# Substitutions in a nanobody designed against a bacterial 8-oxo-dGTP diphosphatase

Target, bacterial 8-oxo-dGTP diphosphatase: MRRKIRVVGAMIERDGKYLITQRPARASLPLLWEFPGGRVEPGETDEEALARELSEEMGIEVAVGPRVIHVEHAYESYDIDFCVYRCRHVDGVIQHQGVNDHRWVSPHELDDYEFPAADEKTIAKLLGL

Starting nanobody, numbered sequentially along the chain: QVQLVESGGGVVQPGRSLRLSCAASGSISGIKIMGWYRQAPGKQRELVASIFTKRGTINYADSVKGRFTISRDNSKNTMYLQMNSLKPEDTAVYYCYANNGEYYPYGVDGEGDYWGQGTQVTVSS

Predicted starting complex, target first:
């Protein structure tokens, strides 16, 4: 049976803008922009994984809302199960603990940034496509 | 897979120039970023310069701004780093880097990240 990697992402909105973060220069796929998130670890719910990742990467707390994107993608030796949740920033000032940089962007500004293909559906949703 | 081959390293005196080249081959259609990293003895590898393929956006480390210039020749799938006003602090192995943004960031570690073998740059009198 093929390995399945569960990944979660956060669509964090504030006043019509969305939080995007830049991957650190030392991480895999460095410098690409993304909606923040990470892998779900064994025994975690999606909400628990998002809370952990956002705290580790930026020191913030969010309220996790509904799932808005679900993507399954098969690679030769493993599968990705990717879920994006609408989230609200609750507490904490963004620190760059696990990201290189961050921006609050309106949907029409998203084309100014390079994202991995994984974020294409989220971008399309924000653009009303 | 993507293969990256660097050239142009060497030994030079302070204040002189070198030009590094990185030729990319293989499955290059998904590359979203190309760049140069360097690693001096006993230090962590650090980003020197990067260029995004879509809009051509360029980023430089503060330590090299105004002295180094990154560029691309799309027709040859080649990236260059022009290094002017070289200092002893620039001594390092320089690595060409590219990524394939079609891979998921949280998939298998290192998947979609491609590195050259490195070329030594030594700045000394």
């Amino acid at each position: 049976m093929r390995r399945k990697i569960r990944v979660v992402g956060a669509m964090i909105e504030r006043d019509g803008k969305y939080l995007i973060t830049q991957r650190p220069a030392r991480a895999s796929l460095p410098l690409l922009w993304e909606f923040p998130g990470g892998r779900v670890e064994p025994g975690e719910t999606d909400e628990e994984a998002l809370a952990r990742e956002l705290s580790e990467e930026m020191g913030i707390e969010v309220a996790v809302g509904p799932r808005v994107i679900h993507v399954e993608h098969a690679y030769e030796s493993y599968d990705i199960d990717f879920c994006v949740y609408r989230c609200r920033h609750v507490d904490g000032v963004i620190q760059h603990q696990g990201v290189n940089d961050h921006r609050w962007v309106s949907p029409h500004e998203l084309d100014d940034y390079e994202f991995p293909a994984a974020d294409e559906k989220t971008i399309a949703k924000l653009l009303g496509l | 897979q993507v293969q990256l081959v660097e050239s142009g390293g060497g030994v030079v005196q302070p204040g002189r120039s070198l030009r590094l080249s990185c030729a990319a081959s293989g499955s290059i259609s998904g590359i979203k970023i190309m760049g140069w990293y360097r690693q001096a003895p006993g230090k962590q590898r650090e980003l020197v310069a990067s260029i995004f393929t879509k809009r051509g956006t360029i980023n430089y480390a503060d330590s090299v701004k105004g002295r180094f210039t990154i560029s691309r020749d799309n027709s040859k799938n080649t990236m260059y780093l022009q290094m002017n006003s070289l200092k002893p602090e620039d001594t390092a192995v320089y690595y060409c880097y590219a990524n394939n943004g079609e891979y998921y960031p949280y998939g298998v570690d290192g998947e979609g990240d491609y590195w050259g073998q490195g070329t030594q740059v030594t700045v000394s009198s």

All structures and outcomes here were computed, and none was measured in an experiment.

## The CDR3 loop and CDR1

The first mutant combined Y104R and G110P in the nanobody's CDR3. Y104 had packed against target H73, Y75, I80, F82 and A118, with a backbone hydrogen bond to Y75, while G110 had only grazed target S28. Relative to the starting design, the predicted binding outcome was a large loss. No reliable bound arrangement emerged. Arginine may have suited the largely hydrophobic pocket poorly, or proline may have distorted the loop.

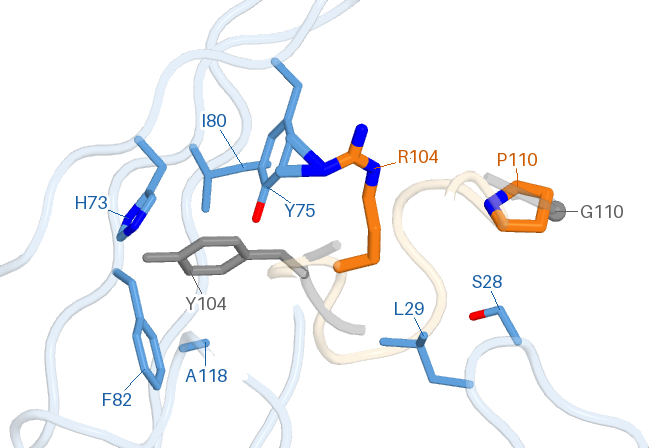
Y104R and G110P near target S28, H73, Y75, I80 and F82, with old side chains in gray, new ones in orange and target residues in blue. The close-ups each come from a single predicted structure, whose polar contacts are dashed; only those that persist from model to model count as bonds in the text.

Next, I33P in CDR1 was paired with G101S in CDR3. I33 had rested on target L31 and L32, and the G101 backbone had hydrogen-bonded to that of target A117. The outcome was a large loss of predicted binding. The complex could not be modelled with confidence. Proline removes a backbone NH and much of isoleucine's reach, a plausible cause, although serine's share was unknown.

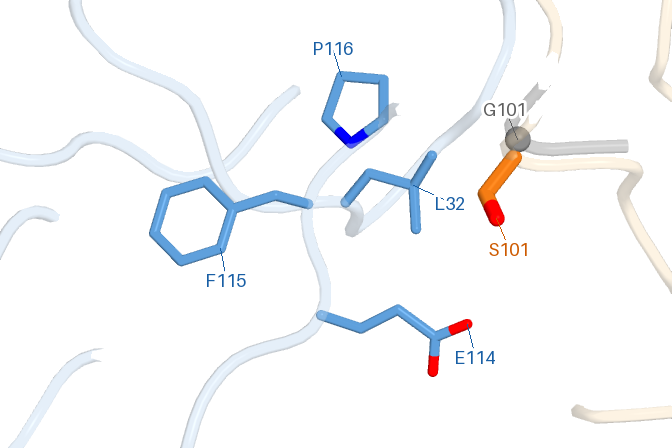
G101S with target L32, E114, F115 and P116.

N99H and Y106M came together in CDR3. N99 had contacted target L29 and the P30 backbone. Y106 had packed on target V7, G37 and G38 and hydrogen-bonded to E34, the G37 backbone and, through its own backbone, R39. This mutant was predicted to bind far less avidly than the working design, still the starting sequence. Its placement was uncertain. Methionine lacks tyrosine's flat ring and hydroxyl, but the bulkier histidine could also have been responsible.

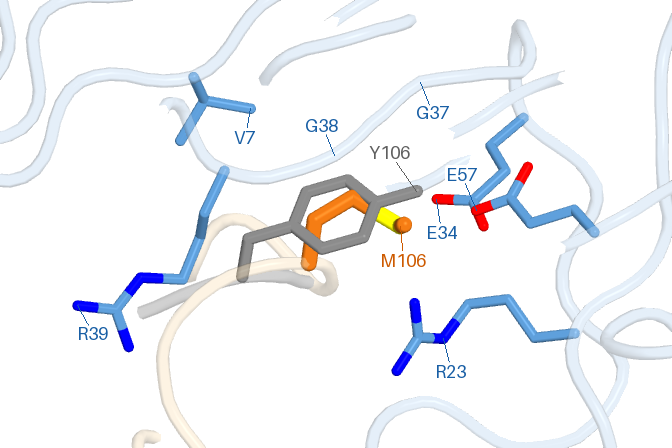
Y106M with target V7, E34, G37, G38 and R39.

Another mutant carried G101L and P105A. G101 had made the backbone bond to target A117, and P105 had nestled against target R23, L29 and P116, its backbone bonded to S28. With these substitutions, the nanobody was expected to bind worse. L101 lost the A117 bond, and A105 kept only the packing on R23 and L29. Nanobody K32 also lost its contacts, and I33 shifted from target L31 toward P30, suggesting that the disturbance spread into CDR1.

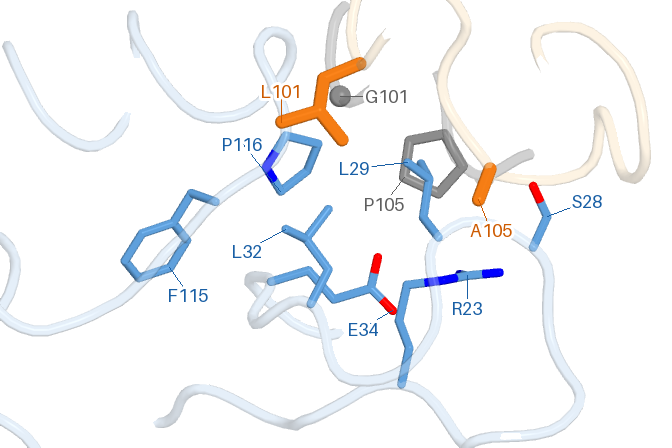
G101L and P105A with target R23, S28, L29, F115 and P116.

## CDR2 and the acidic patch

K54R changed a CDR2 lysine that had formed a salt bridge with target D111 and met target E114 through packing and a backbone hydrogen bond. Against the working design, the predicted binding outcome was a gain. R54 gave up that backbone bond, but formed salt bridges with both D111 and E114 and hydrogen-bonded to the D111 backbone. Its broad guanidinium group probably spanned the acidic residues better than lysine's single amine. K54R was carried forward into the working design.

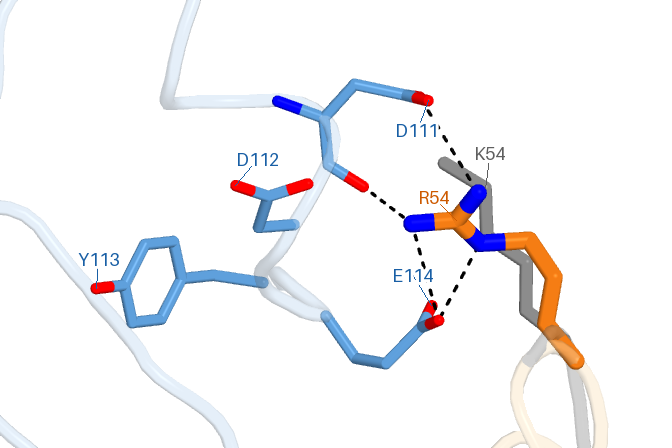
K54R with target D111, D112, Y113 and E114.

## CDR3 along the target's S28 loop

D113H replaced a nanobody aspartate that had lain against target S28 and hydrogen-bonded to the L29 backbone. The computed outcome was a large loss of binding. No trustworthy complex was obtained. A compact carboxylate is well suited to accepting a backbone hydrogen bond, and the larger histidine ring probably could not reproduce that geometry.

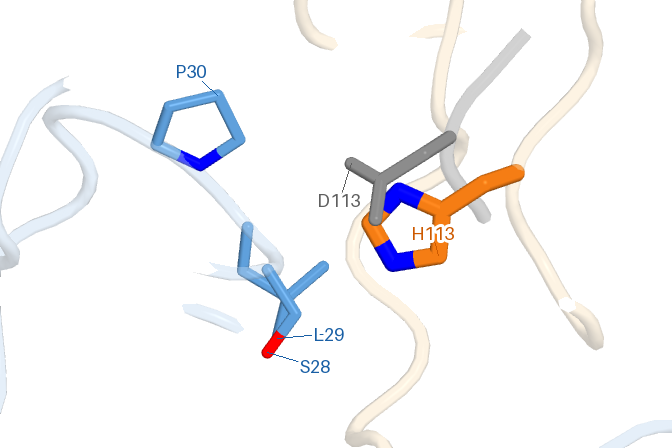
D113H with target S28, L29 and P30.

P105A was then made alone, removing the ring that had packed on target R23, L29 and P116. The mutant was predicted to bind less avidly than the working design. A105 kept the R23 contact and the backbone bond to S28 but no longer reached L29 or P116. Proline probably both filled this space and stiffened the loop, so its removal may also have contributed to the earlier G101L and P105A result.

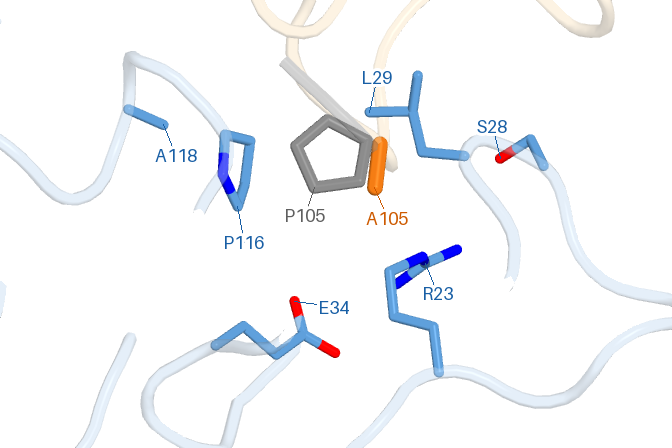
P105A with target R23, S28, L29 and P116.

N99D put a negative charge on a nanobody residue that, in the working design, packed on target L29. With this substitution, modelled binding was far worse. D99 only brushed L29, and nanobody Y104 lost its contacts with target H73 and I80 and its backbone bond to Y75. A new hydrogen bond from nanobody E111 to target S77 did not compensate. A charge beside leucine may have been costly enough to shift the loop.

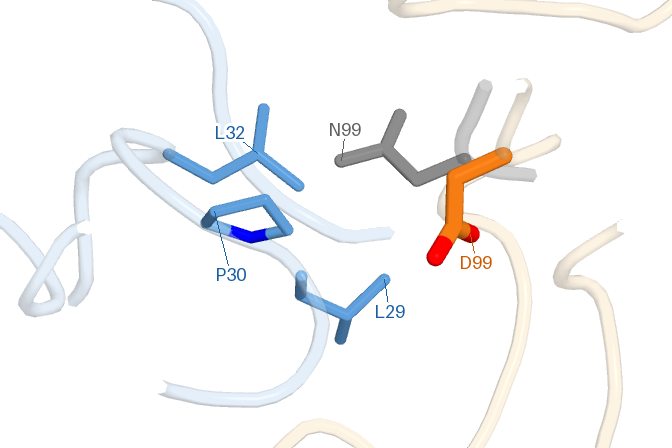
N99D with target L29, P30 and L32.

G112L added bulk to a CDR3 position that had made only glancing contact with target L29. Compared with the working design, the predicted binding outcome was a loss. L112 packed on target S28, and nanobody E111 bonded to target S77, but the backbone bonds from G101 to target A117 and from G107 to target R39 disappeared. Glycine probably allowed a loop shape that leucine could not.

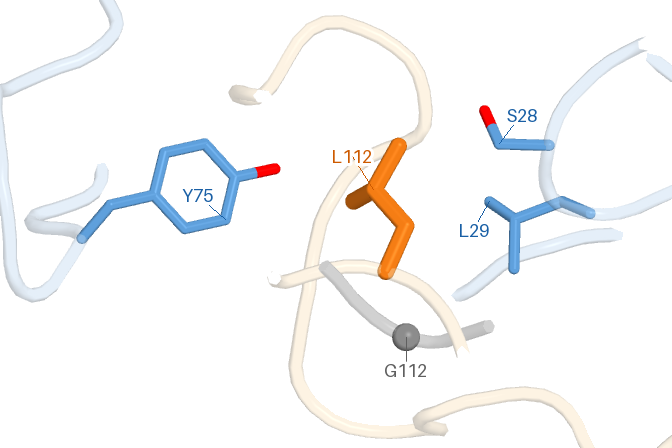
G112L with target S28, L29 and Y75.

## The leucine patch and the CDR3 tyrosines

I33M exchanged the branched CDR1 side chain on target L31 and L32 for a longer, flexible one. The outcome was a loss of predicted binding. M33 left both leucines and scarcely reached target P30. Nanobody Y106 also moved, trading its hydrogen bonds with target E34 and R39 for contacts with F35 and P36. Isoleucine's shape, beyond its hydrophobicity, seemed to help seat the nanobody.

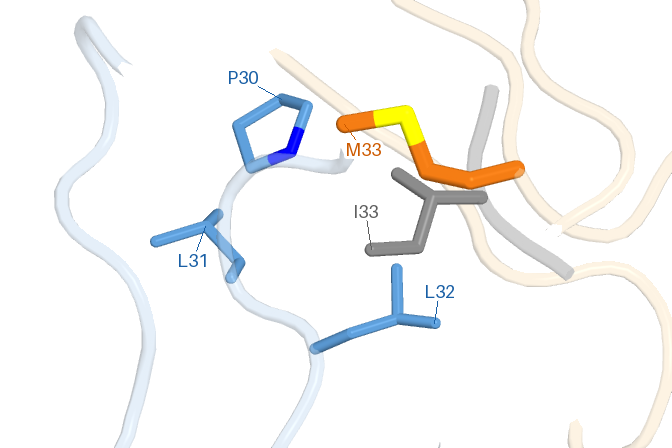
I33M with target P30, L31 and L32.

Y103R was combined with D113I. Y103 had packed on target Y75, and D113 had contacted target S28 and the L29 backbone. The mutant was expected to bind far less avidly than the working design. The prediction did not settle on a dependable complex. Isoleucine cannot make aspartate's side-chain hydrogen bond, which fitted the D113H result, though arginine may have added to the damage.

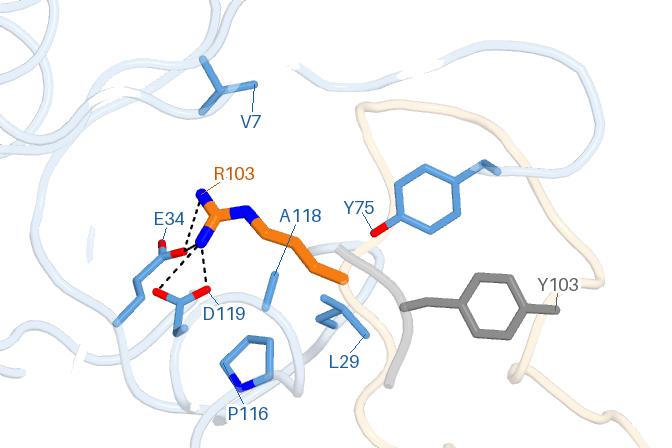
Y103R with target L29, Y75, P116 and A118.

Y97K and Y104L removed a pair of CDR3 rings. Y97 had rested on target P30, and Y104 had packed on target H73, I80, F82 and A118, with its backbone bonded to Y75. With both substitutions, the nanobody was predicted to bind far worse. No credible binding mode remained. Leucine may have underfilled the pocket, or lysine may have been a poor partner for proline; the effects could not be separated.

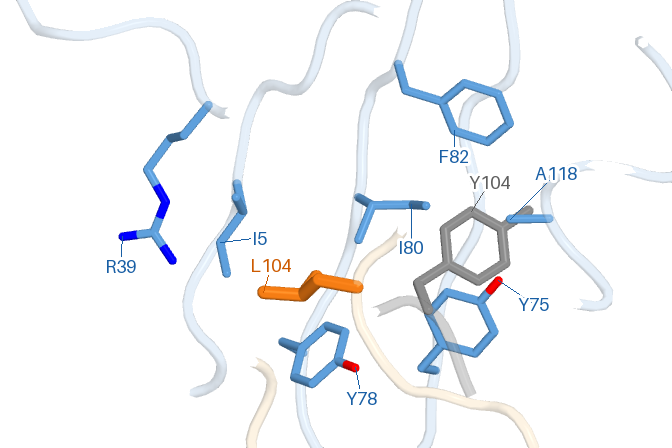
Y104L with target Y75, Y78, I80, F82 and A118.

## The central CDR3 loop

G101A and E111D were made together in the nanobody. G101 had provided the backbone bond to target A117, and E111 had both packed on and hydrogen-bonded to target Y78. Set against the working design, the predicted binding outcome was a gain. Both new residues kept those hydrogen bonds, while the packing on Y78 was lost, so the contacts did not explain the improvement. A small methyl group or a shorter acid may have steadied the loop, but neither was tested alone. Both joined K54R in the working design.

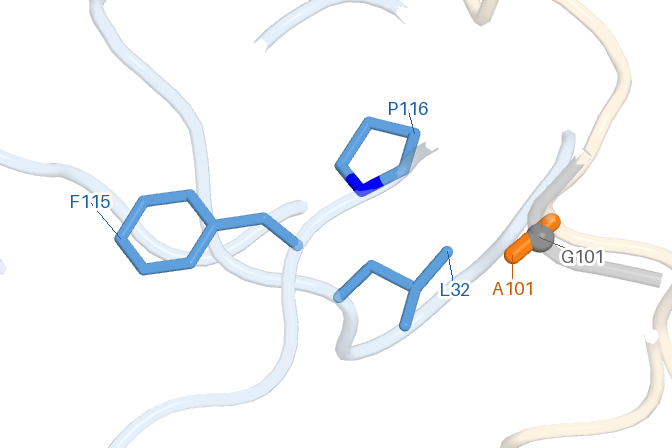
G101A with target L32, F115 and P116.

P105S placed a small polar residue where proline had touched target R23, L29 and P116 and bonded through its backbone to S28. The computed outcome was a loss of binding. S105 kept R23 and gained a hydrogen bond to target E34, but lost the other contacts, and nanobody N99 came away from target L29. As with alanine, the missing ring was the likely cost.

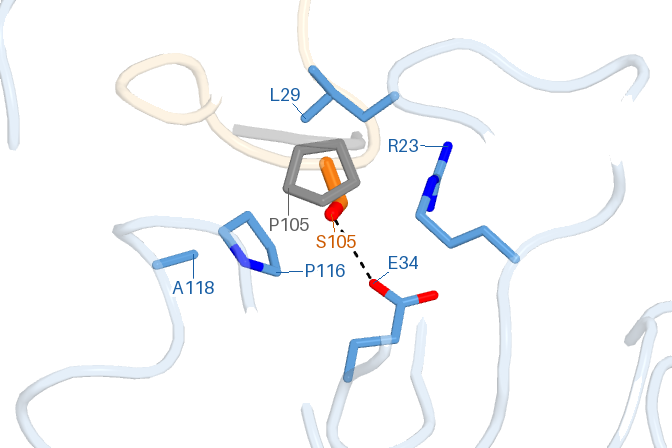
P105S with target R23, L29, E34 and P116.

Y103I was paired with D109P in CDR3. Y103 had lain against target Y75, and D109 had only skimmed target R39. This mutant was predicted to bind less avidly than the working design. I103 still packed on Y75 and P109 still skimmed R39, leaving no clear explanation in the contacts. Lost aromatic character or a constrained backbone could have been responsible.

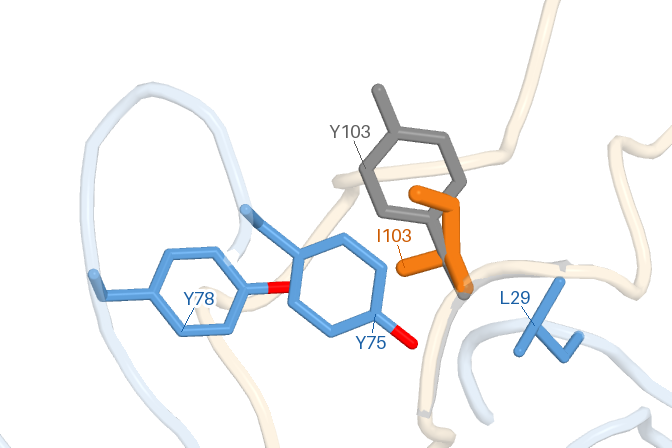
Y103I with target L29, Y75 and Y78.

## The whole interface

The best design carried K54R, G101A and E111D. It was predicted to bind better than the starting nanobody, with moderate confidence in the modelled interface.

Its sequence was: QVQLVESGGGVVQPGRSLRLSCAASGSISGIKIMGWYRQAPGKQRELVASIFTRRGTINYADSVKGRFTISRDNSKNTMYLQMNSLKPEDTAVYYCYANNAEYYPYGVDGDGDYWGQGTQVTVSS

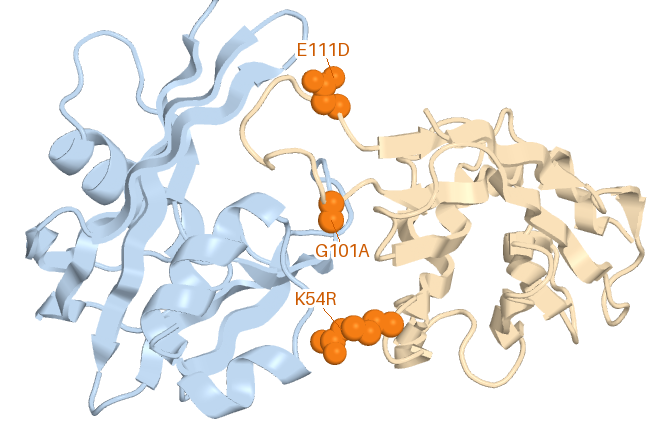
The final complex, with the target in pale blue, the nanobody in pale orange and side chains that differ from the start as orange spheres.

The predictions favored a CDR3 that kept its shape and close packing. Nanobody Y104 filled the pocket around target H73, I80 and F82, and Y106 combined packing near target V7 and G38 with a hydrogen bond to E34. These tyrosines, like Y97 and Y103, appeared worth keeping, although each was replaced only alongside another substitution. Single substitutions gave firmer support for branched isoleucine at 33, neutral asparagine at 99, proline at 105, glycine at 112 and aspartate at 113.

At the acidic patch of target D111, D112 and E114, the predictions favored arginine at nanobody position 54, next to the existing R55. They also favored the combination of alanine at 101 and aspartate at 111, which preserved the hydrogen bonds to target A117 and Y78. They disfavored a negative charge at 99, bulk at 112 or 113, and new contacts gained at the expense of established packing and backbone hydrogen bonds.